# Side-chain requirements for a minibinder against an iron-molybdenum cofactor biosynthesis domain

A surface built largely from loops poses a chemical problem: its exposed peptide groups are solvated by water, and a binder that covers them must compensate while also fitting the neighbouring apolar side chains. The site examined here, on a bacterial dinitrogenase iron-molybdenum cofactor biosynthesis domain-containing protein, combines such loops with strand residues and the end of a helix.

Target sequence: MNPLIAVTSQNRKTVTSHAGLCRKFWLYPIENGMPGERRLVELAKDESFRATPGGLPAALTGITAFISQGMGQGMLMRLQRMGVQGWITAEADPDAAVQAFLRGEASAQPEEHGPEQDHDHEDEDED

Starting minibinder, 79 residues: SYEERAEELMRQLERYAREGEMSDELVIMFIVRAQSLIQEIRARGGSEEARRIAERLREAFRRFIEEYRERQRRKAAAQ

In silico complex, binder last:
């Protein structure tokens, strides 16, 4: 069974800055120590993290790690309860973020006050 | 203590690299454990000892990852 890593990517091009309302993710299977062929998954509006408090959206079942450029302590604790490692990347490119995680680079610090942060609710698909 | 946990984790990383069982699942498990412990040490420590322990753990972990990647390259080349 190949481990799966999810990367938030609302605009499908870069890693999303705030994980909580993101509905689009790249899923990377890990094969022979490398990211394999990624797949885009999209959550229905009623399946977002906001719409499923305390749980993991069904489309992300089986992930081992969850990567974003920003998430709050509450999200990290939520993921941890589900057995998922939250990891905060400085990389803007999803492929680079996965590779940095696999190299063991350190996670950035979580945001201190998650509810006060603006959620990225924008669909920034420029395609 | 975080010191004892760090030393144990470093020993485990070294042992698995030496014994040759490094599945993708096991490697990701160790990535998760190392990242979590390093973050805990940084959050609690302001001391030089805490910083040095975190640095040593990162180095042991980096060597573990490098060994895994080398094995994957050798396996691919042997085909």
């Amino acid at each position: 069974m190949n481990p799966l890593i999810a990367v938030t990517s609302q605009n499908r091009k870069t890693v999303t800055s705030h994980a909580g309302l993101c509905r689009k993710f790249w899923l990377y299977p890990i094969e022979n120590g490398m990211p394999g062929e990624r797949r885009l998954v999209e959550l229905a509006k009623d399946e977002s993290f906001r719409a499923t408090p305390g749980g993991l959206p069904a489309a992300l079942t089986g992930i081992t790690a969850f990567i974003s450029q920003g998430m709050g302590q509450g999200m990290l604790m939520r993921l941890q309860r589900m057995g998922v490692q939250g990891w905060i990347t400085a990389e803007a490119d999803p492929d680079a973020a996965v590779q940095a995680f696999l190299r063991g680079e350190a996670s950035a610090q979580p945001e201190e006050h998650g509810p006060e942060q603006d959620h990225d609710h924008e669909d920034e698909d420029e395609d | 203590s975080y010191e004892e946990r760090a030393e144990e984790l470093m020993r485990q990383l070294e042992r698995y690299a030496r014994e040759g069982e490094m599945s993708d699942e096991l490697v990701i498990m160790f990535i998760v454990r190392a990242q979590s412990l390093i973050q805990e040490i940084r959050a609690r420590g302001g001391s030089e000892e805490a910083r040095r322990i975190a640095e040593r753990l990162r180095e042991a972990f980096r060597r573990f990852i490098e060994e895994y990647r080398e094995r994957q390259r050798r396996k691919a080349a042997a085909q």

All structures are models, and every effect on binding comes from a calculation rather than a measurement.

Initially, binder helix 2 presents Asp24, Ile28, Ile31, Val32 and Gln35 to the target, while helix 3 contributes Phe61, Ile65, Tyr68 and Gln72. Substitutions always refer to the binder. Each mutant is made from, and compared with, the best design so far, termed the working design.

## 1. p.Val27Phe

The substitution p.Val27Phe is predicted to be neutral. Val27, on helix 2, has no stable partner, whereas phenylalanine reaches target Gly33, and binder Arg69 gains contacts with target Gly33, Met34 and Gln99. These additions bring no net advantage, and valine is retained.

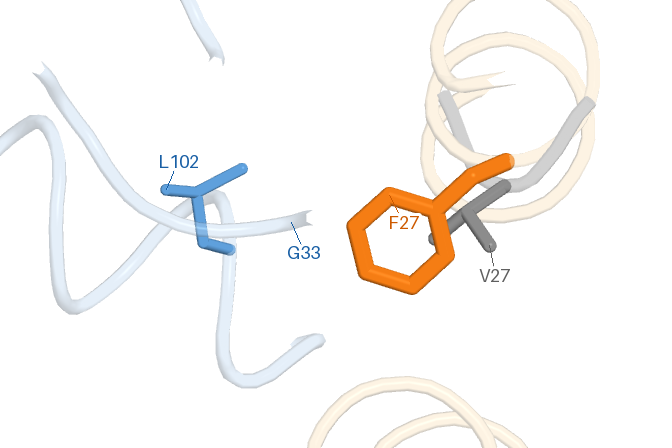
Close-up of p.Val27Phe, with the old side chain in gray, the new one in orange and target Gly33 and Leu102 in blue. These views use one predicted model apiece and draw its polar contacts as dashes; only those that persist from model to model count as bonds in the text.

## 2. p.Phe61Ala

A strongly deleterious effect is predicted for p.Phe61Ala. The helix 3 phenylalanine rests against target Gly104, and without it the binder cannot be placed reliably. Glycine leaves its backbone accessible to a flat ring, and alanine is probably too small to cover that surface.

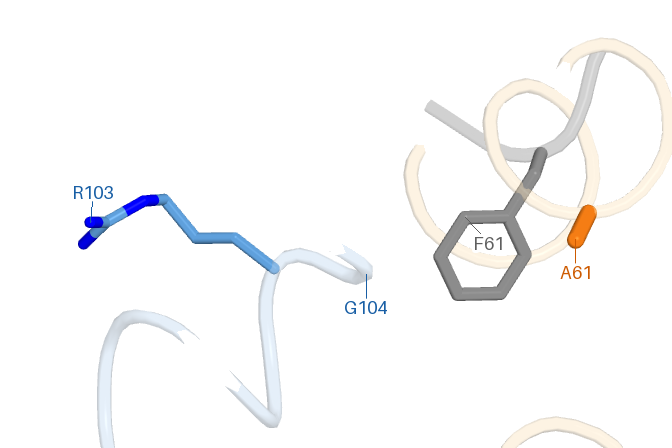
The site of p.Phe61Ala, beside target Arg103 and Gly104.

## 3. p.Arg5Lys

The p.Arg5Lys mutant is predicted to be neutral. Neither residue at this helix 1 position engages the target consistently, and the positive charge is conserved. The working design is unchanged.

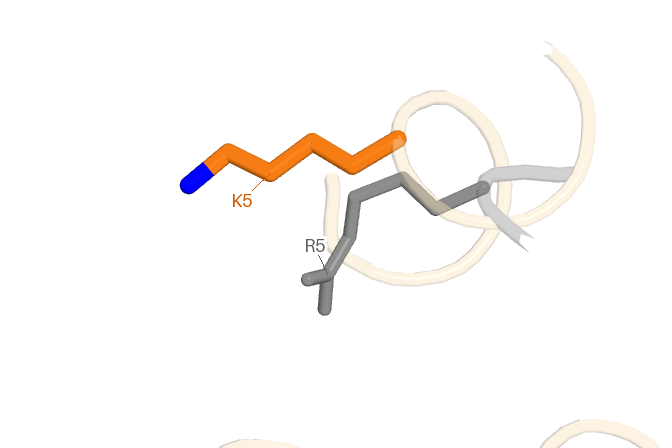
The p.Arg5Lys substitution, with no target residue near enough to be drawn.

## 4. p.Gln35Arg + p.Phe61Lys

Together, p.Gln35Arg + p.Phe61Lys are predicted to be strongly deleterious. Binder Gln35 originally lies against target Trp87 and hydrogen-bonds to the backbone of Gly104 and Glu105, while binder Phe61 covers the same glycine. The mutant yields no dependable binding geometry. Losing the ring could suffice, given mutant 2, but the two effects are not separated here.

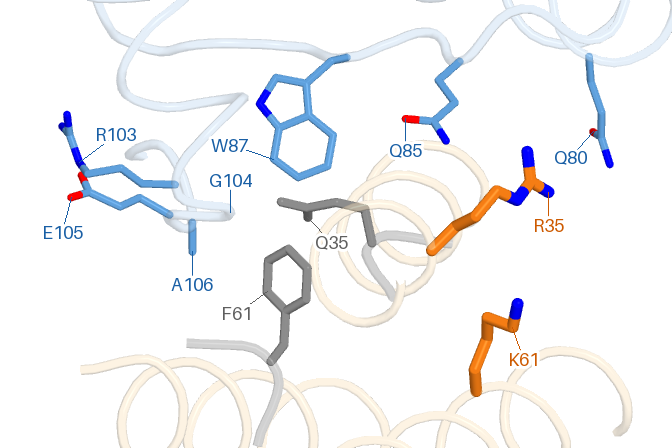
The pair p.Gln35Arg + p.Phe61Lys, with target residues including Trp87, Arg103, Gly104 and Glu105.

## 5. p.Arg42Trp

For p.Arg42Trp, the prediction is neutral. Arg42, on helix 2, only grazes target Ala106, and tryptophan finds no lasting contact. The large aromatic group apparently has nothing to exploit here and is not adopted.

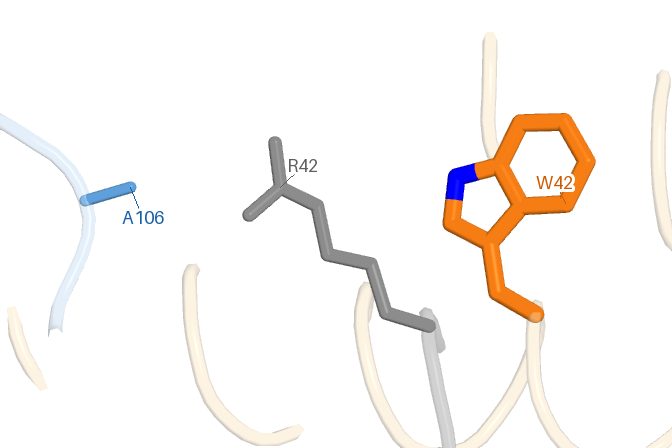
Close-up of p.Arg42Trp near target Ala106.

## 6. p.Ile31Ala + p.Ala34Ser

The combination p.Ile31Ala + p.Ala34Ser is predicted to be beneficial and becomes the working design. On helix 2, Ile31 lies against target Phe101 and Leu102, whereas alanine merely brushes Phe101. Binder position 34 has no persistent contact before or after.

Elsewhere, binder Gln35 gains packing and a backbone hydrogen bond with target Phe101, binder Asp24 reaches target Glu31, and binder Ile28 leaves target Thr64. Reduced bulk may let the helix settle differently, although neither substitution can be credited alone.

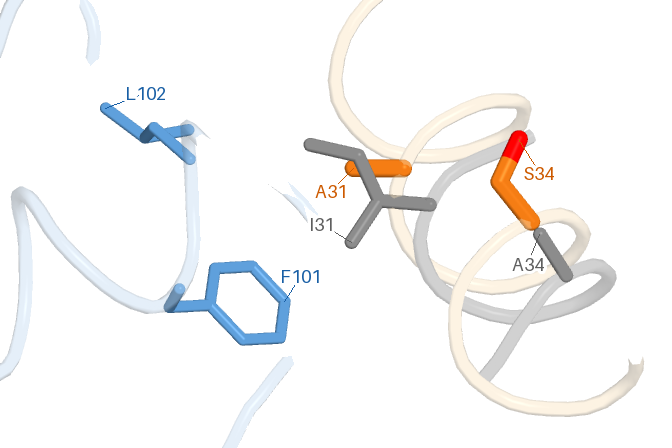
The pair p.Ile31Ala + p.Ala34Ser, with target Phe101 and Leu102.

## 7. p.Ile38Leu

A beneficial effect is predicted for p.Ile38Leu, which is carried forward. Both isomers at this helix 2 position make only marginal contact with target Gly104 and Ala106, and binder Ile28 loses its contact with target Ile30. The contacts do not explain the gain.

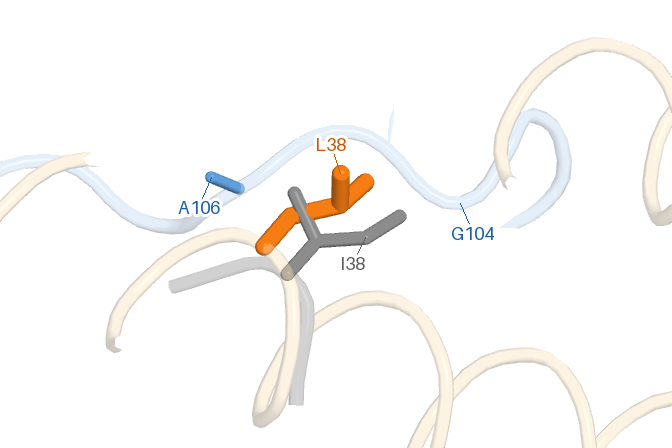
The site of p.Ile38Leu, beside target Gly104 and Ala106.

## 8. p.Gln39Arg + p.Gln72Ala

The double mutant p.Gln39Arg + p.Gln72Ala is predicted to be strongly deleterious. On helix 2, Gln39 skims target Ala106 and Ser107, and arginine is similarly loose against Ala106, Gln109 and Pro110. On helix 3, Ala72 still meets target Asn32 but lacks the hydrogen bond that glutamine makes to it. Either the added charge or the lost bond could contribute.

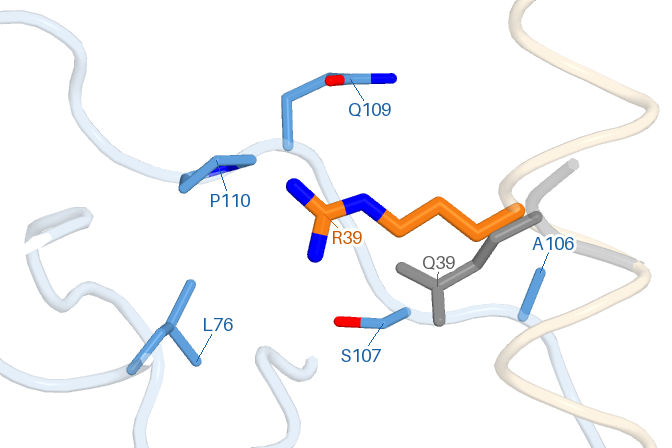
The p.Gln39Arg component, with target Leu76, Ala106, Ser107, Gln109 and Pro110.

## 9. p.Gln39Met

The predicted effect of p.Gln39Met is neutral. Methionine replaces the glancing contacts of glutamine with packing against target Leu76 and Ser107. Ordering a flexible side chain may offset that gain, and the working design keeps glutamine.

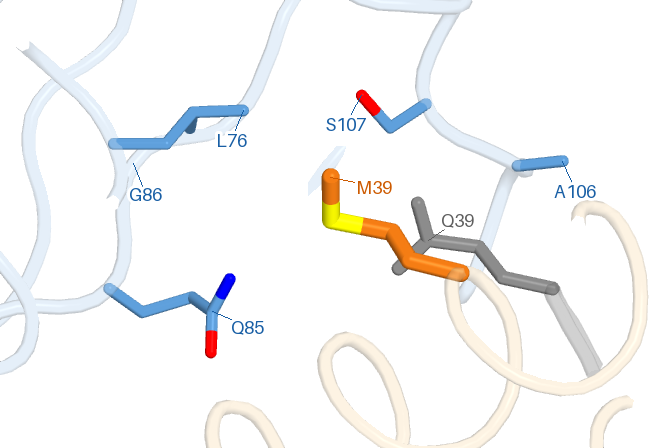
Close-up of p.Gln39Met among target residues including Leu76, Ala106 and Ser107.

## 10. p.Arg58His

The substitution p.Arg58His is predicted to be deleterious. Arg58, on helix 3, has no stable target contact, whereas histidine hydrogen-bonds to the backbone of target Arg103 and lies against Gly104. Binder Ala31 also closes on target Phe101. These added contacts leave the decline unexplained.

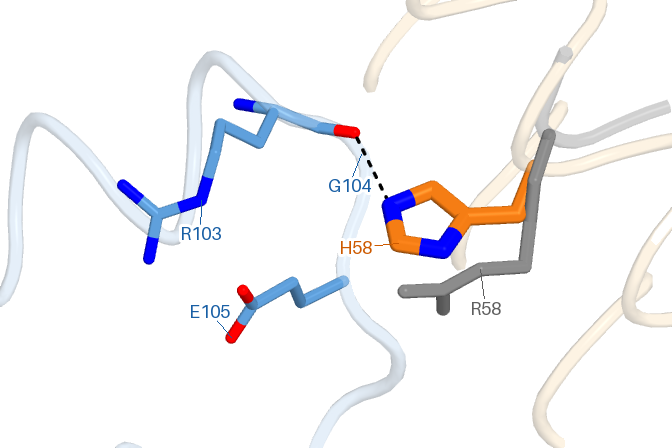
The p.Arg58His substitution, with target Arg103, Gly104 and Glu105.

## 11. p.Tyr68His

For p.Tyr68His, a strongly deleterious outcome is predicted. The helix 3 tyrosine covers target Asn32 and Gly33, which the smaller histidine scarcely reaches. Binder Arg69 also loses its packing against this glycine, and binder Gln72 its hydrogen bond to the asparagine. Tyrosine therefore seems to support a cluster of loop contacts, for which gains at binder Ile28 and Gln35 do not compensate.

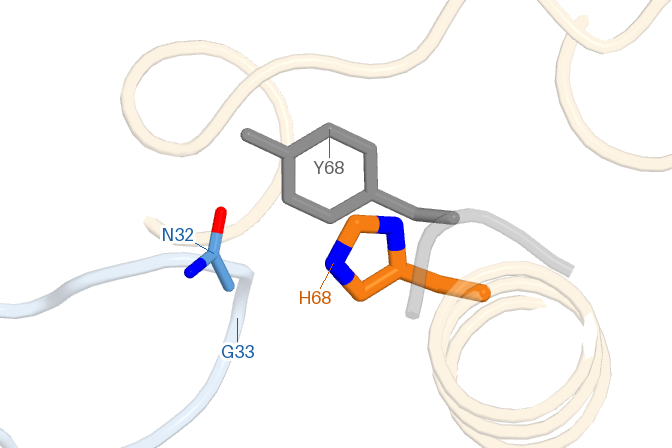
The site of p.Tyr68His, beside target Asn32 and Gly33.

## 12. p.Ile28Leu + p.Arg69Lys

Combining p.Ile28Leu + p.Arg69Lys is predicted to be deleterious. Leucine keeps the contact with target Pro3 and adds Ile5. On helix 3, Arg69 hydrogen-bonds to the backbone of target Gly33 and lies along Gly33 and Met34, but lysine approaches this loop only loosely. Helix 2 gains some packing, although its Asp24 leaves target Pro3. Losing the guanidinium group is a plausible cause, but is not tested alone.

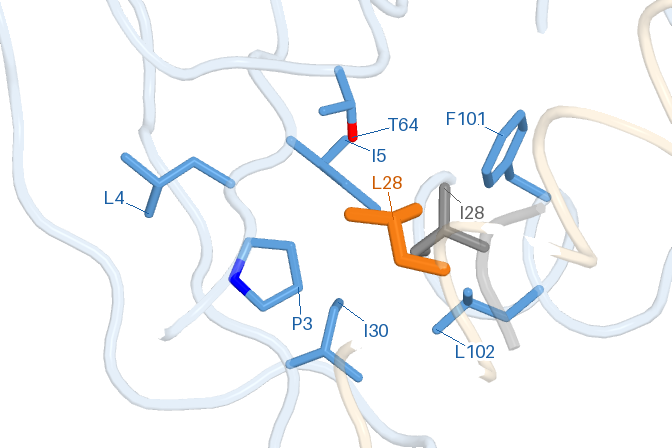
The p.Ile28Leu component, with target residues including Pro3, Ile5 and Ile30.

## 13. p.Asp24Ile

The p.Asp24Ile mutant is predicted to be strongly deleterious. Binder Asp24 fits against target Pro3, Ile30 and Glu31 and hydrogen-bonds to the backbone of Asn32 and Gly33. With isoleucine, no credible arrangement of the complex emerges. A carboxylate suits backbone NH groups, which an apolar side chain would probably leave unsatisfied.

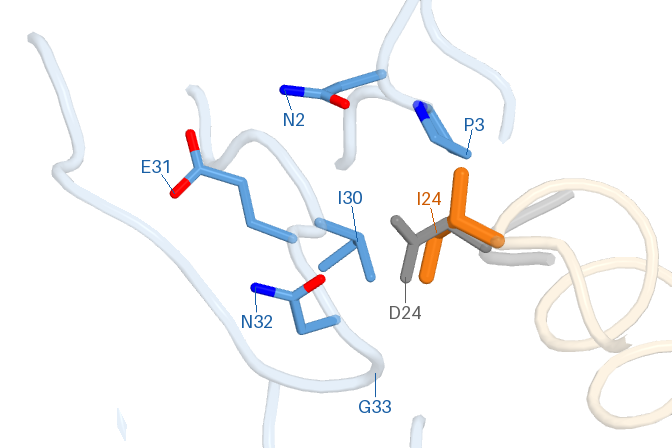
The p.Asp24Ile mutant superimposed on the earlier design's pose, with target Asn2, Pro3 and Ile30 to Gly33.

## 14. p.Gln35Arg

On its own, p.Gln35Arg is predicted to be strongly deleterious. Like glutamine, arginine contacts target Trp87, Phe101, Gly104 and Glu105, and it extends backbone hydrogen bonding from Phe101 to Ala100 and Glu105. The contacts do not account for the penalty, which may reflect the cost of confining a larger, charged group.

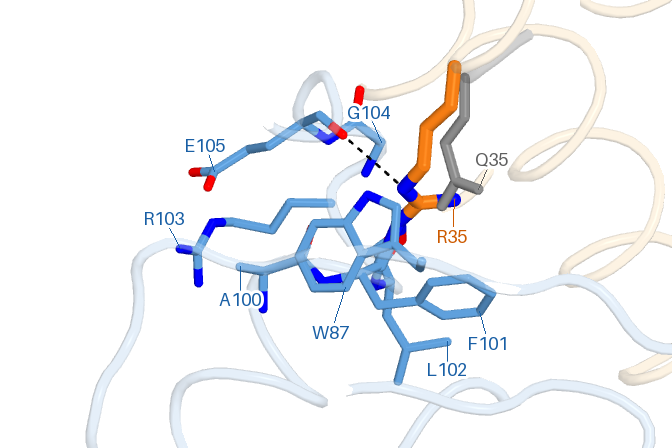
Close-up of p.Gln35Arg with target Trp87 and Ala100 to Glu105.

## 15. p.Gln39Arg

A deleterious effect is predicted for p.Gln39Arg alone. Arginine exchanges light contact with target Ala106 and Ser107 for a hydrogen bond to Gln109, which may not repay its desolvation. Mutant 8 fares worse on the same background, suggesting that removing binder Gln72 carries an additional cost.

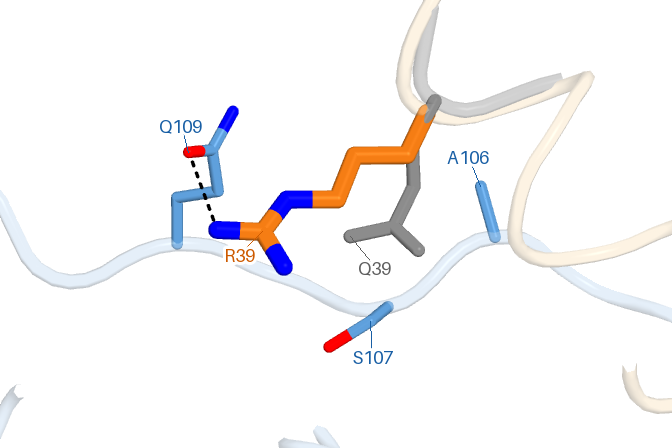
The p.Gln39Arg substitution, with target Ala106, Ser107 and Gln109.

## 16. p.Asp24Asn + p.Arg42Met

The pair p.Asp24Asn + p.Arg42Met is predicted to be strongly deleterious. Asparagine keeps the backbone bonds to target Asn32 and Gly33 and adds bonds to Asn2 and Ile30, but no longer packs against Pro3 or Ile30. Methionine loses the bond that binder Arg42 now makes to the backbone of target Ser107.

In the binder, Arg69 and Gln72 also lose loop contacts, while Gln35 gains hydrogen bonds. Each substitution removes a charge, and the penalty cannot be assigned to either.

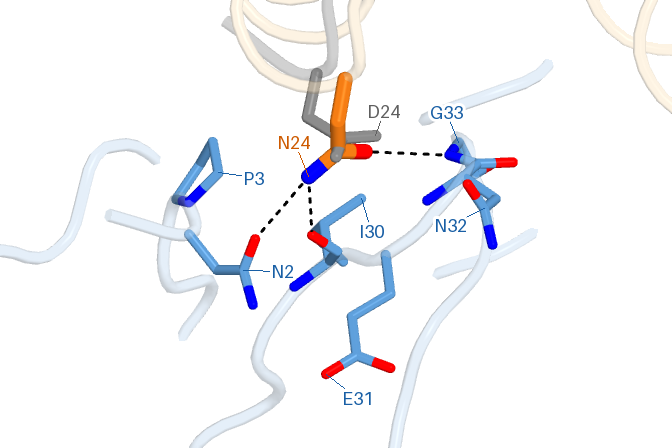
The p.Asp24Asn component, with target Asn2, Pro3 and Ile30 to Gly33.

## 17. p.Gln39Ala

The substitution p.Gln39Ala is predicted to be beneficial and enters the working design. Alanine retains only a faint contact with target Ala106 and gives up Ser107. Since methionine is neutral here and arginine deleterious, long side chains may cost at least as much to accommodate as their contacts return.

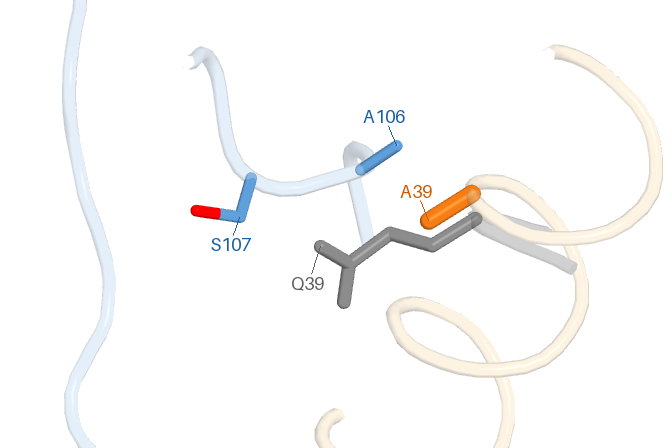
The site of p.Gln39Ala, beside target Ala106 and Ser107.

## 18. p.Val27Phe + p.Gln72Ala

The prediction for p.Val27Phe + p.Gln72Ala is strongly deleterious. Valine now grazes target Leu102, whereas phenylalanine presses against Ile30 and Gly33. Binder Ala72 again lacks the hydrogen bond to target Asn32, and new bonds from binder Gln35 do not rescue the design. The result agrees with mutant 8, although the added ring may also contribute.

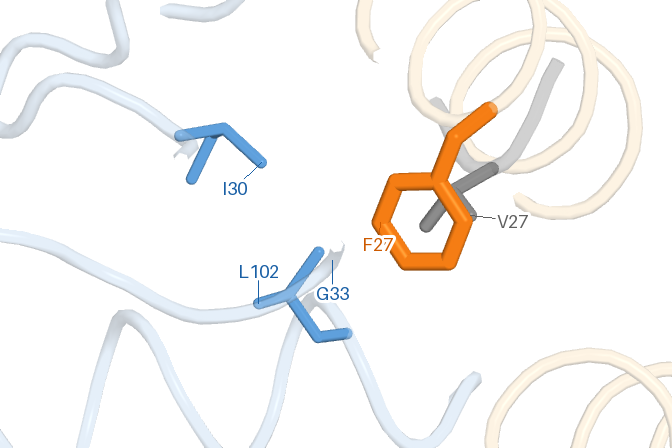
The p.Val27Phe component, with target Ile30, Gly33 and Leu102.

## 19. p.Val27Phe + p.Glu66Asp

Jointly, p.Val27Phe + p.Glu66Asp are predicted to be strongly deleterious. Phenylalanine contacts target Ile30, Gly33 and Leu102, while position 66 on binder helix 3 has no steady partner in either form. Along helix 2, some contacts are gained, but Glu25 and Val32 lose target Pro3 and Gln85, respectively. The ring tolerated in mutant 1 may fit this altered interface poorly, or aspartate may destabilize helix 3.

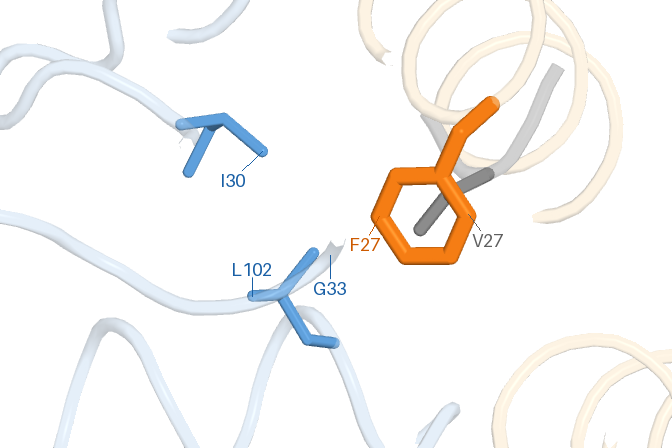
Close-up of p.Val27Phe in this mutant, beside target Ile30, Gly33 and Leu102.

## The final design and the preferences of the site

The best design is mutant 17, which carries p.Ile31Ala + p.Ala34Ser + p.Ile38Leu + p.Gln39Ala. Its predicted binding is far better than that of the starting design, and its interface is modelled with confidence.

Final sequence: SYEERAEELMRQLERYAREGEMSDELVIMFAVRSQSLLAEIRARGGSEEARRIAERLREAFRRFIEEYRERQRRKAAAQ

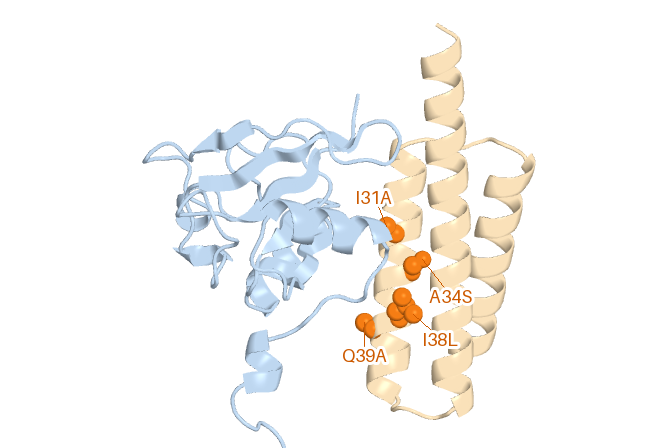
The final complex, with the target in pale blue, the binder in pale orange and side chains that differ from the start as orange spheres.

The predictions favor a binder that engages two stretches of target backbone. Around target Asn32 and Gly33, they favor a binder carboxylate at position 24, tyrosine at 68 and the hydrogen-bonding groups of Arg69 and Gln72, although the last two are only altered in double mutants. Around target Phe101 to Glu105, they favor the neutral amide of binder Gln35 and the aromatic ring of binder Phe61. Binder Glu25 and Ile28 add packing against target Pro3, while binder Val32 and Arg42 meet target Gln85 and Ser107, respectively.

Elsewhere on helix 2, the preferred side chains are modest: alanine at 31 together with serine at 34, leucine at 38 and alanine at 39. The predictions disfavor arginine at 35 or 39, histidine at 58 or 68, isoleucine at 24 and removal of the ring at 61, and they show no advantage for phenylalanine at 27. Overall, they favor preserving the backbone-directed contacts and trimming nearby bulk over simply adding contacts.